The target is a head decoration protein, or possibly one domain of it: MTKDIPYNKPSFLHWEGHPTNSRAVLTAGEAFETGELLVFTDKGYEPYKGTELTADATKAPQGVVVAIALEDAAKGGKAACIVRVATVMKDKLTGVAADAFDTGKPLAGFDAHFSRQQIALVTSVEAQRAFK

The starting design is an 87-residue minibinder: GEKIKLIYVDVPNLPKISKKSFKKIIKEVYEEYKEELKEKYDELVLLFNDPDSYKDPDYSILSASIDKNGIAKAYDGGDLIFEFKLN

Predicted complex (target, then binder):
């Protein structure tokens, strides 16, 4: 069974590799919205609540342990997500402060899980590299 | 500027799919979309739905591409696993 899906590029997505690598259809363990950071759990992929993964990413399982939603999903539903090889503007994510990954902030160290999947989390300023 | 059409492909029991069955599904999608590919796109990209994706973060995530020349490439987790000519 086939369905056309949008080849959308939401505002948080600065760059991505080929979609055979960067995108996957994932099952929602809880409802989520476009632009949310997702984490793997025994229920599926769901918004990160701060306790699902250790800060030491070298101790996480292999594979797709984190993702970024490209579309909304209801609990038990399916959605396309960014899973690898992308540059994402963290200040444009849904519900994520631009400094949330900084030392002493709620997501400190969590960005390392994205790095293992070759997803770079940058600010929109870093991504633009505008003239000074 | 690559014009890509994304296609969601729902396959029951995807983790147990044989290479032969995987090629057959890719060929069926090509036959369904080949005129649209010829007219509007540079390639089709197939994202396969795995109903068990929540059970193991290291499970196979399958995808494929099909270009205008009828070259199909199959991927597991972004790694090319095989390539073949359609028709």
């Amino acid at each position: 069974m086939t369905k056309d899906i949008p080849y959308n590029k939401p505002s948080f997505l600065h760059w991505e590799g080929h979609p055979t690598n960067s995108r996957a259809v994932l099952t929602a363990g809880e409802a989520f919205e476009t632009g949310e950071l997702l984490v793997f759990t025994d229920k599926g992929y769901e918004p990160y609540k701060g306790t699902e993964l250790t800060a030491d990413a070298t101790k996480a399982p292999q594979g797709v342990v984190v993702a970024i939603a490209l579309e909304d999903a209801a609990k038990g539903g399916k959605a396309a997500c960014i899973v690898r090889v992308a540059t994402v503007m963290k200040d444009k994510l849904t519900g994520v402060a631009a400094d949330a990954f900084d030392t002493g902030k709620p997501l400190a160290g969590f960005d390392a899980h994205f790095s293992r999947q070759q997803i770079a989390l940058v600010t929109s300023v870093e991504a633009q590299r505008a003239f000074k | 500027g690559e014009k890509i059409k994304l296609i969601y492909v729902d396959v029951p029991n995807l983790p147990k799919i044989s290479k032969k069955s995987f090629k057959k599904i890719i060929k069926e999608v090509y036959e369904e979309y080949k005129e649209e590919l010829k007219e509007k796109y540079d390639e089709l990209v197939l994202l396969f739905n795995d109903p068990d994706s929540y059970k193991d973060p290291d499970y196979s995530i399958l995808s494929a591409s099909i270009d205008k020349n009828g070259i199909a490439k199959a991927y597991d987790g972004g790694d090319l696993i095989f390539e073949f000519k359609l028709n």

The binder's first strand pairs with the target's N-terminal stretch, M1 to I5. Its second, third and fourth strands meet target H18, P19 and T20, while its loop from D50 to I61 reaches target T27, F40 and P61 to V65. All structures and outcomes here come from computer modelling, and none has been checked by experiment. Each mutant alters the binder and is compared with the running best, initially the starting design.

What do E43N and K55V do together?

Prediction: The mutant is less likely to bind, by the model. E43, in the second strand, hydrogen-bonds to target H18, whereas the shorter asparagine only grazes it. In the loop, V55 gains contact with target F40, K43 and G44, but binder Y54 and P57 each give up some packing. The new contacts apparently fail to cover the losses.

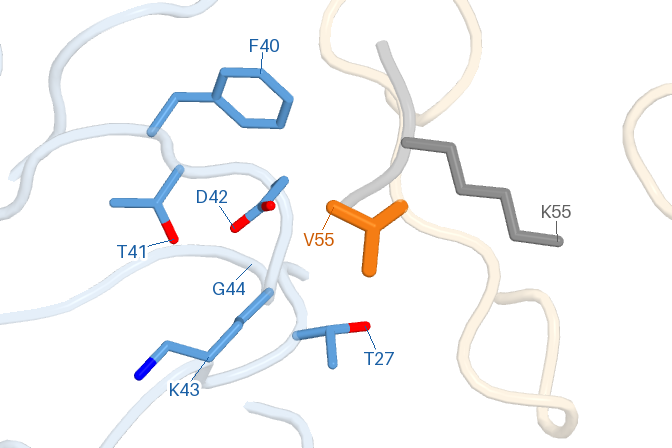
K55V beside target F40, K43 and G44, with the old side chain gray, the new one orange and target residues blue. These views use one predicted model apiece and draw its polar contacts as dashes; the description keeps to bonds found in a majority of the models.

How does the first strand respond to K5G and I7E?

Prediction: The pair is strongly deleterious. Glycine gives up the salt bridge from K5 to target D4. Glutamate replaces the packing of I7 against target T2 with a negative charge near that same D4. Attraction probably turns to repulsion, and glycine may also loosen the strand.

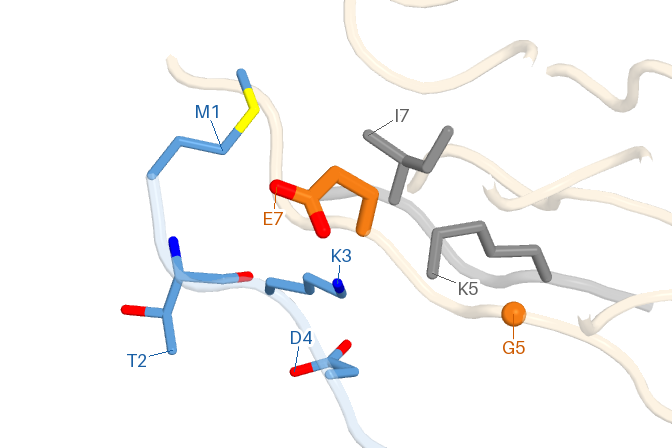
K5G and I7E with target M1 to D4.

What about K5A with D58E?

Prediction: These changes greatly destabilize the modelled complex. Alanine cannot form the salt bridge to target D4, while E58 touches target Q62 just as the aspartate did. The lost charge pair is the likelier cause, although binder N49 also loses its hydrogen bond to target K78.

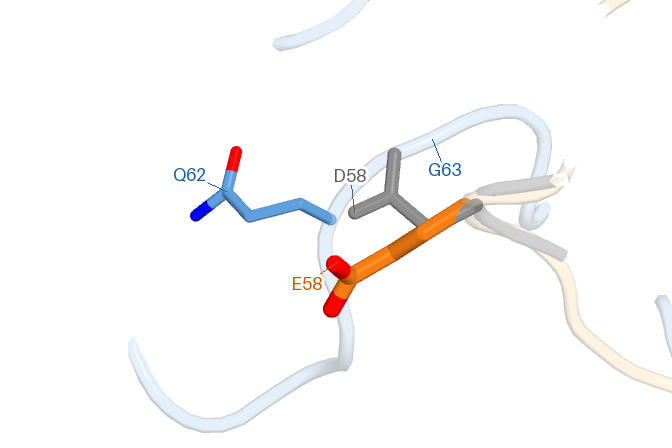
D58E next to target Q62 and G63.

What happens with I7L and E43K?

Prediction: Binding becomes far less likely, and the model cannot place the binder reliably. Previously, I7 lay against target T2 and E43 hydrogen-bonded to target H18. Reversing a charge is chemically more drastic than exchanging isoleucine for leucine, but there are no trustworthy new contacts to explain the result.

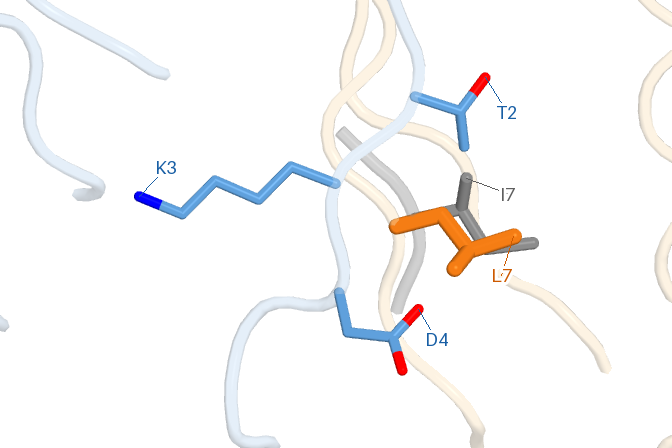
I7L with target T2, K3 and D4.

How do L6I and G77F fare?

Prediction: They are expected to destabilize the complex severely. I6 keeps the strand pairing with target I5 but, branching closer to the backbone, misses target P19. F77 adds packing against target V64 and R84, while binder P57 loses its backbone hydrogen bond to V64. The new ring may disturb the way the neighbouring loop sits.

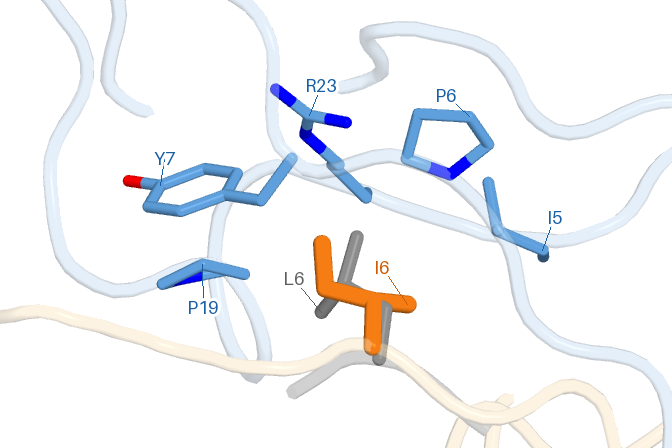
L6I among target I5, Y7, P19 and R23.

What follows from S53N and P57E in the loop?

Prediction: The model finds this mutant much less likely to bind. P57 rests against target F40, P61 and V65 and shares a backbone hydrogen bond with V64, whereas E57 finds no lasting partner here. The backbone of N53 bonds to target K78, but this seems a poor return for the lost anchor.

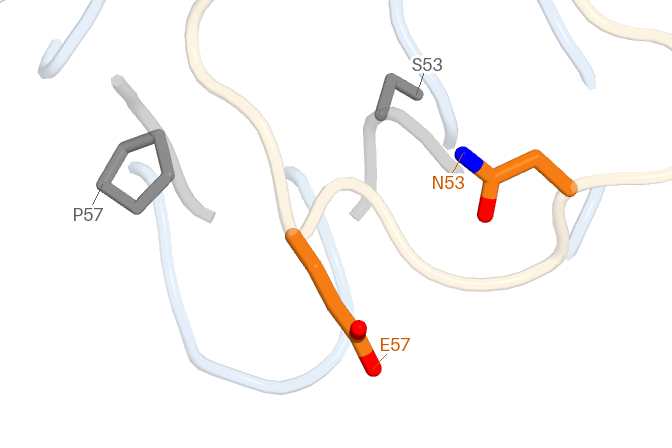
P57E and S53N, with the old binder overlaid on the new pose and no target residue near enough to draw.

What is the effect of V29T with E43N?

Prediction: It is highly deleterious. Position 29, in the first helix, only brushes target T2 as either valine or threonine. N43 loses the hydrogen bond to target H18, again suggesting that asparagine is too short, though a polar threonine could also unsettle the helix's packing within the binder.

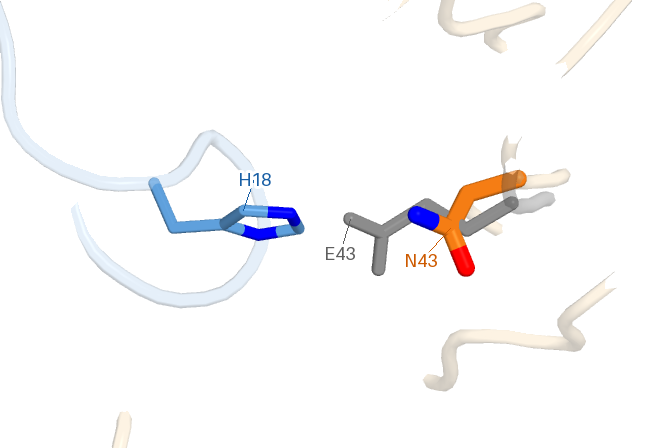
E43N near target H18.

Where do I4V and A64K lead?

Prediction: They make the modelled complex far less stable. I4 spans target Y7 and P19, but valine, a carbon smaller, reaches only Y7. K64, in the third strand, has as little contact with target T20 as alanine had. Binder N49 also lets go of target K78. Thinner hydrophobic packing may contribute, but neither change is tested alone.

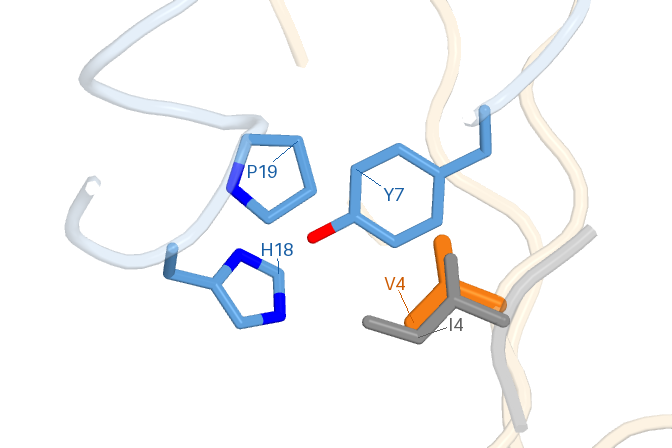
I4V with target Y7, H18 and P19.

How does the loop take S60L and I61S?

Prediction: The pair is beneficial, and this mutant becomes the running best. S61 trades isoleucine's packing against target A24 and V64 for a hydrogen bond to target R84, a natural partner for a hydroxyl. Position 60 has no persistent target contact before or after. Binder D58 gains a backbone hydrogen bond with target Q62, so the loop may be better seated.

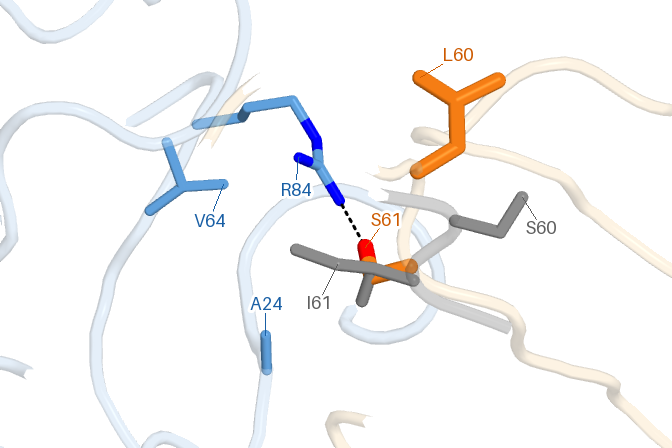
I61S and S60L with target A24, V64 and R84.

What comes of E43Q and S53D?

Prediction: By the model, binding is much less likely. Q43 still hydrogen-bonds to target H18, so if this change matters, the missing charge may be why. D53 loses serine's faint contact with target F40 and Y45, and the backbone bond between binder D58 and target Q62 disappears. These modest differences do not fully explain so large a drop.

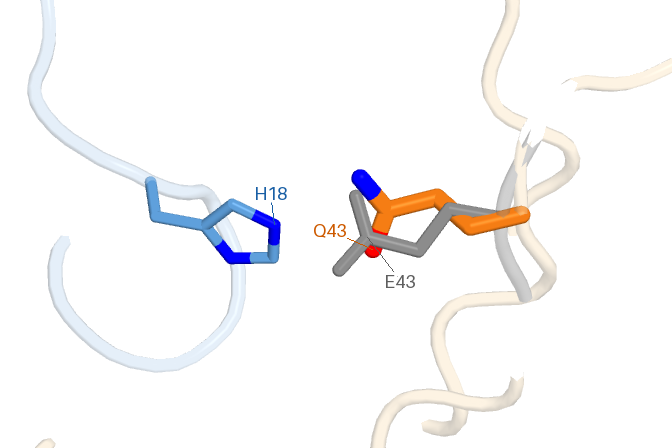
E43Q beside target H18.

What if the loop carries P57W and D58N?

Prediction: The complex is sharply destabilized in the model. Tryptophan touches target F40, G63 and V64 but lacks proline's backbone hydrogen bond to V64, and N58 loses hold of target Q62 altogether. Binder N49 and D50 gain bonds to target K78, yet these apparently cannot replace the loop's backbone attachments.

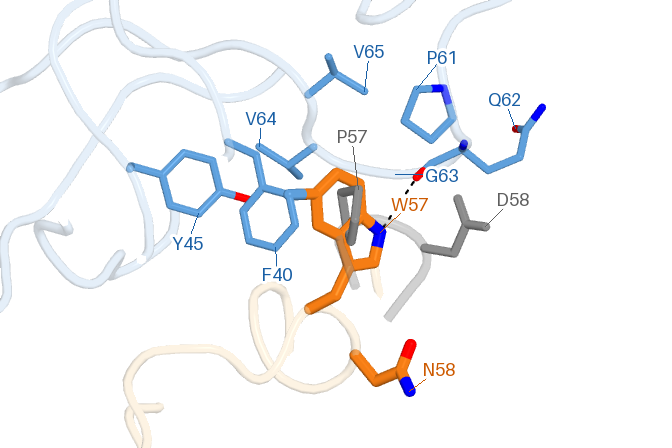
P57W and D58N with target F40, Y45 and P61 to V65.

How do Y8A and D58Q compare with the running best?

Prediction: They stabilize the modelled complex, and both are carried forward. A8 keeps the backbone pairing with target K3 and the contact with I5. It gives up target V25, which binder N49 now touches. Q58 stays against target Q62 without the backbone bond, while binder P57 gains contact with target G63 and V64. Removing the ring may let the binder settle differently, though the glutamine could also be responsible.

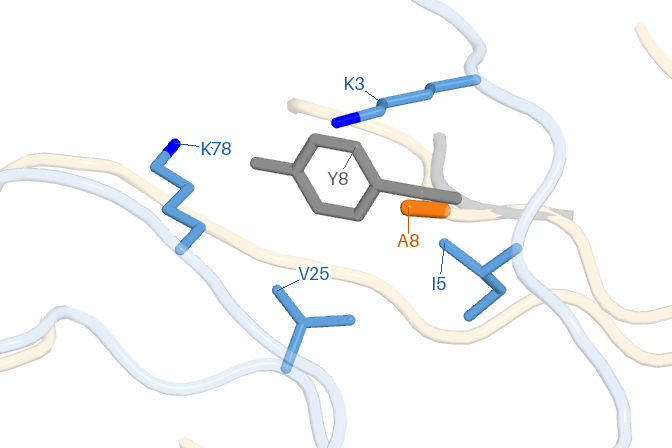
Y8A with target K3, I5, V25 and K78.

What does P57E do when paired with Y59I?

Prediction: This mutant is more likely to bind, by the model, and takes over as the running best. Position 57 leaves target F40, G63 and V64. As glutamate, it lies against target L26 and T27, hydrogen-bonds to the side chain and backbone of T27, and forms a salt bridge with K78. Binder Q58 takes over at F40 and V64, while position 59 remains without a regular partner. P57E lost earlier alongside S53N, so its value appears to depend on the surrounding sequence.

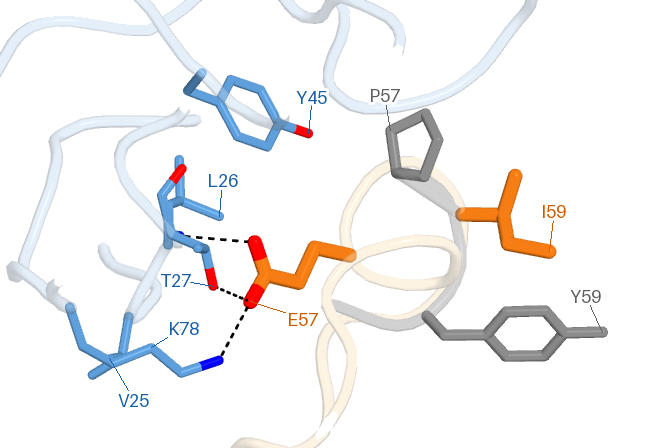
P57E and Y59I near target L26, T27 and K78, with the old binder overlaid on the new pose.

What is the result of A8W and Y33K?

Prediction: Together they are severely deleterious. W8 keeps the strand pairing and extends to target V25, K78 and A79. In the helix, K33 swaps tyrosine's hydrogen bond to target D4 for a salt bridge but no longer touches T2. Binder I7 and E32 lose T2 as well, so the added contacts may cost the fit at the target's N-terminus.

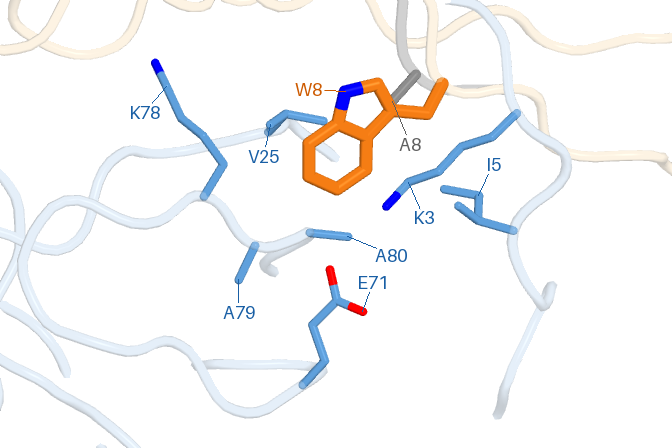
A8W among target K3, I5, V25, K78 and A79.

How do V9F and Q58V affect the interface?

Prediction: They are expected to destabilize it greatly, and the binder sits differently on the target. F9 increases contact with target M1 and T2. Q58 touches target F40 and hydrogen-bonds with Y45, Q62 and V64, whereas valine merely skims R84. Being short and nonpolar, valine probably cannot hold the loop in that arrangement.

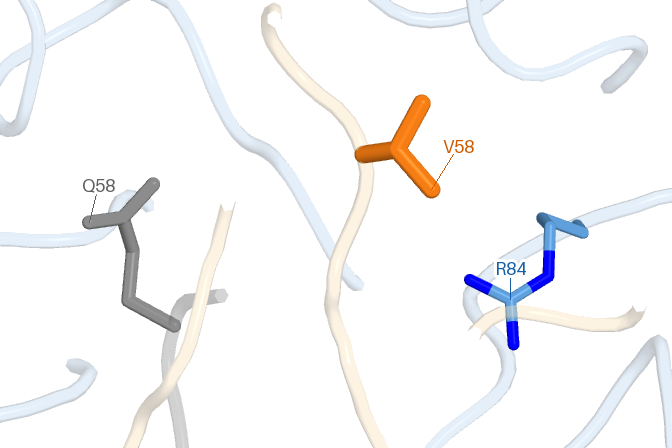
Q58V near target R84, with the old binder overlaid on the new pose.

What do A8L and Y54D bring?

Prediction: The mutant is less likely to bind, according to the model. L8 keeps the strand pairing and adds packing against target K3 and V25. Y54 covers target T27 and D42 to G44 and hydrogen-bonds to the backbone of D42, but the small, charged aspartate keeps only marginal contact. Binder E57 also loses part of its hold on target L26 and T27, suggesting that the tyrosine supports the loop.

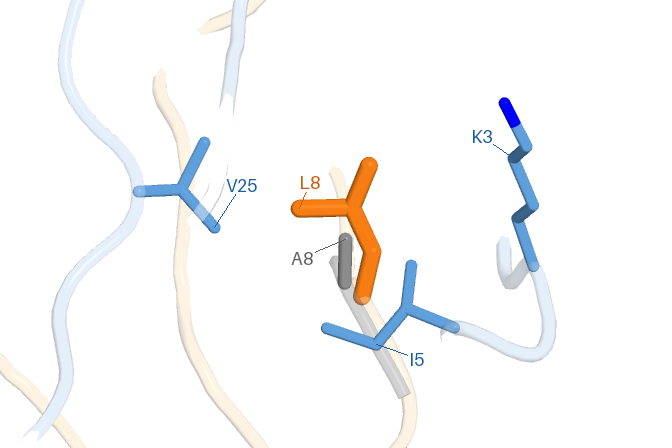
A8L with target K3, I5 and V25.

The best design overall carries Y8A, P57E, D58Q, Y59I, S60L and I61S. It is predicted to be far more likely to bind than the start, with a confidently modelled interface: GEKIKLIAVDVPNLPKISKKSFKKIIKEVYEEYKEELKEKYDELVLLFNDPDSYKDEQILSLSASIDKNGIAKAYDGGDLIFEFKLN

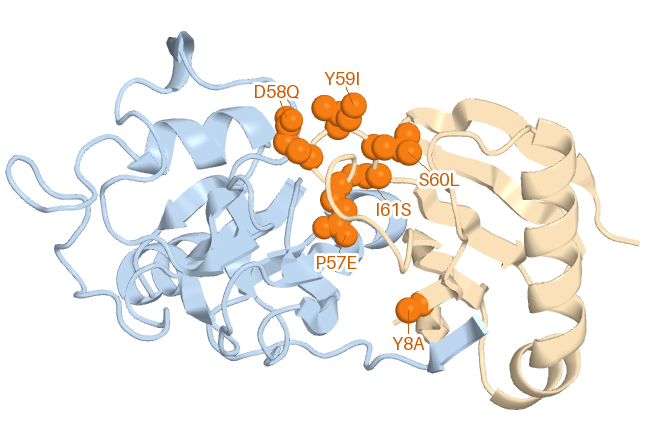
The final complex, with the target pale blue, the binder pale orange and side chains that differ from the start as orange spheres.

Because the changes come in pairs, preferences at single positions remain inferences. The predictions favor a binder strand paired with target M1 to I5, with hydrophobic I4 and L6 against target Y7 and P19, and I7 against T2. Target D4 suits a positive K5 and a hydrogen-bonding Y33. Position 8 bonds through its backbone, and alanine appears to suffice. At target H18, the model prefers glutamate at binder position 43, since every mutant replacing it fares worse.

In the loop, the predictions favor aromatic Y54 against target D42 to G44, acidic E57 toward T27 and K78, long, polar Q58 by F40 and Q62, and a small hydroxyl at position 61 for R84. These are best treated as a set, together with I59 and L60. The model argues against further negative charge near target D4, shorter side chains at binder positions 4, 5 and 43, and added bulk that gains contacts while displacing existing hydrogen bonds.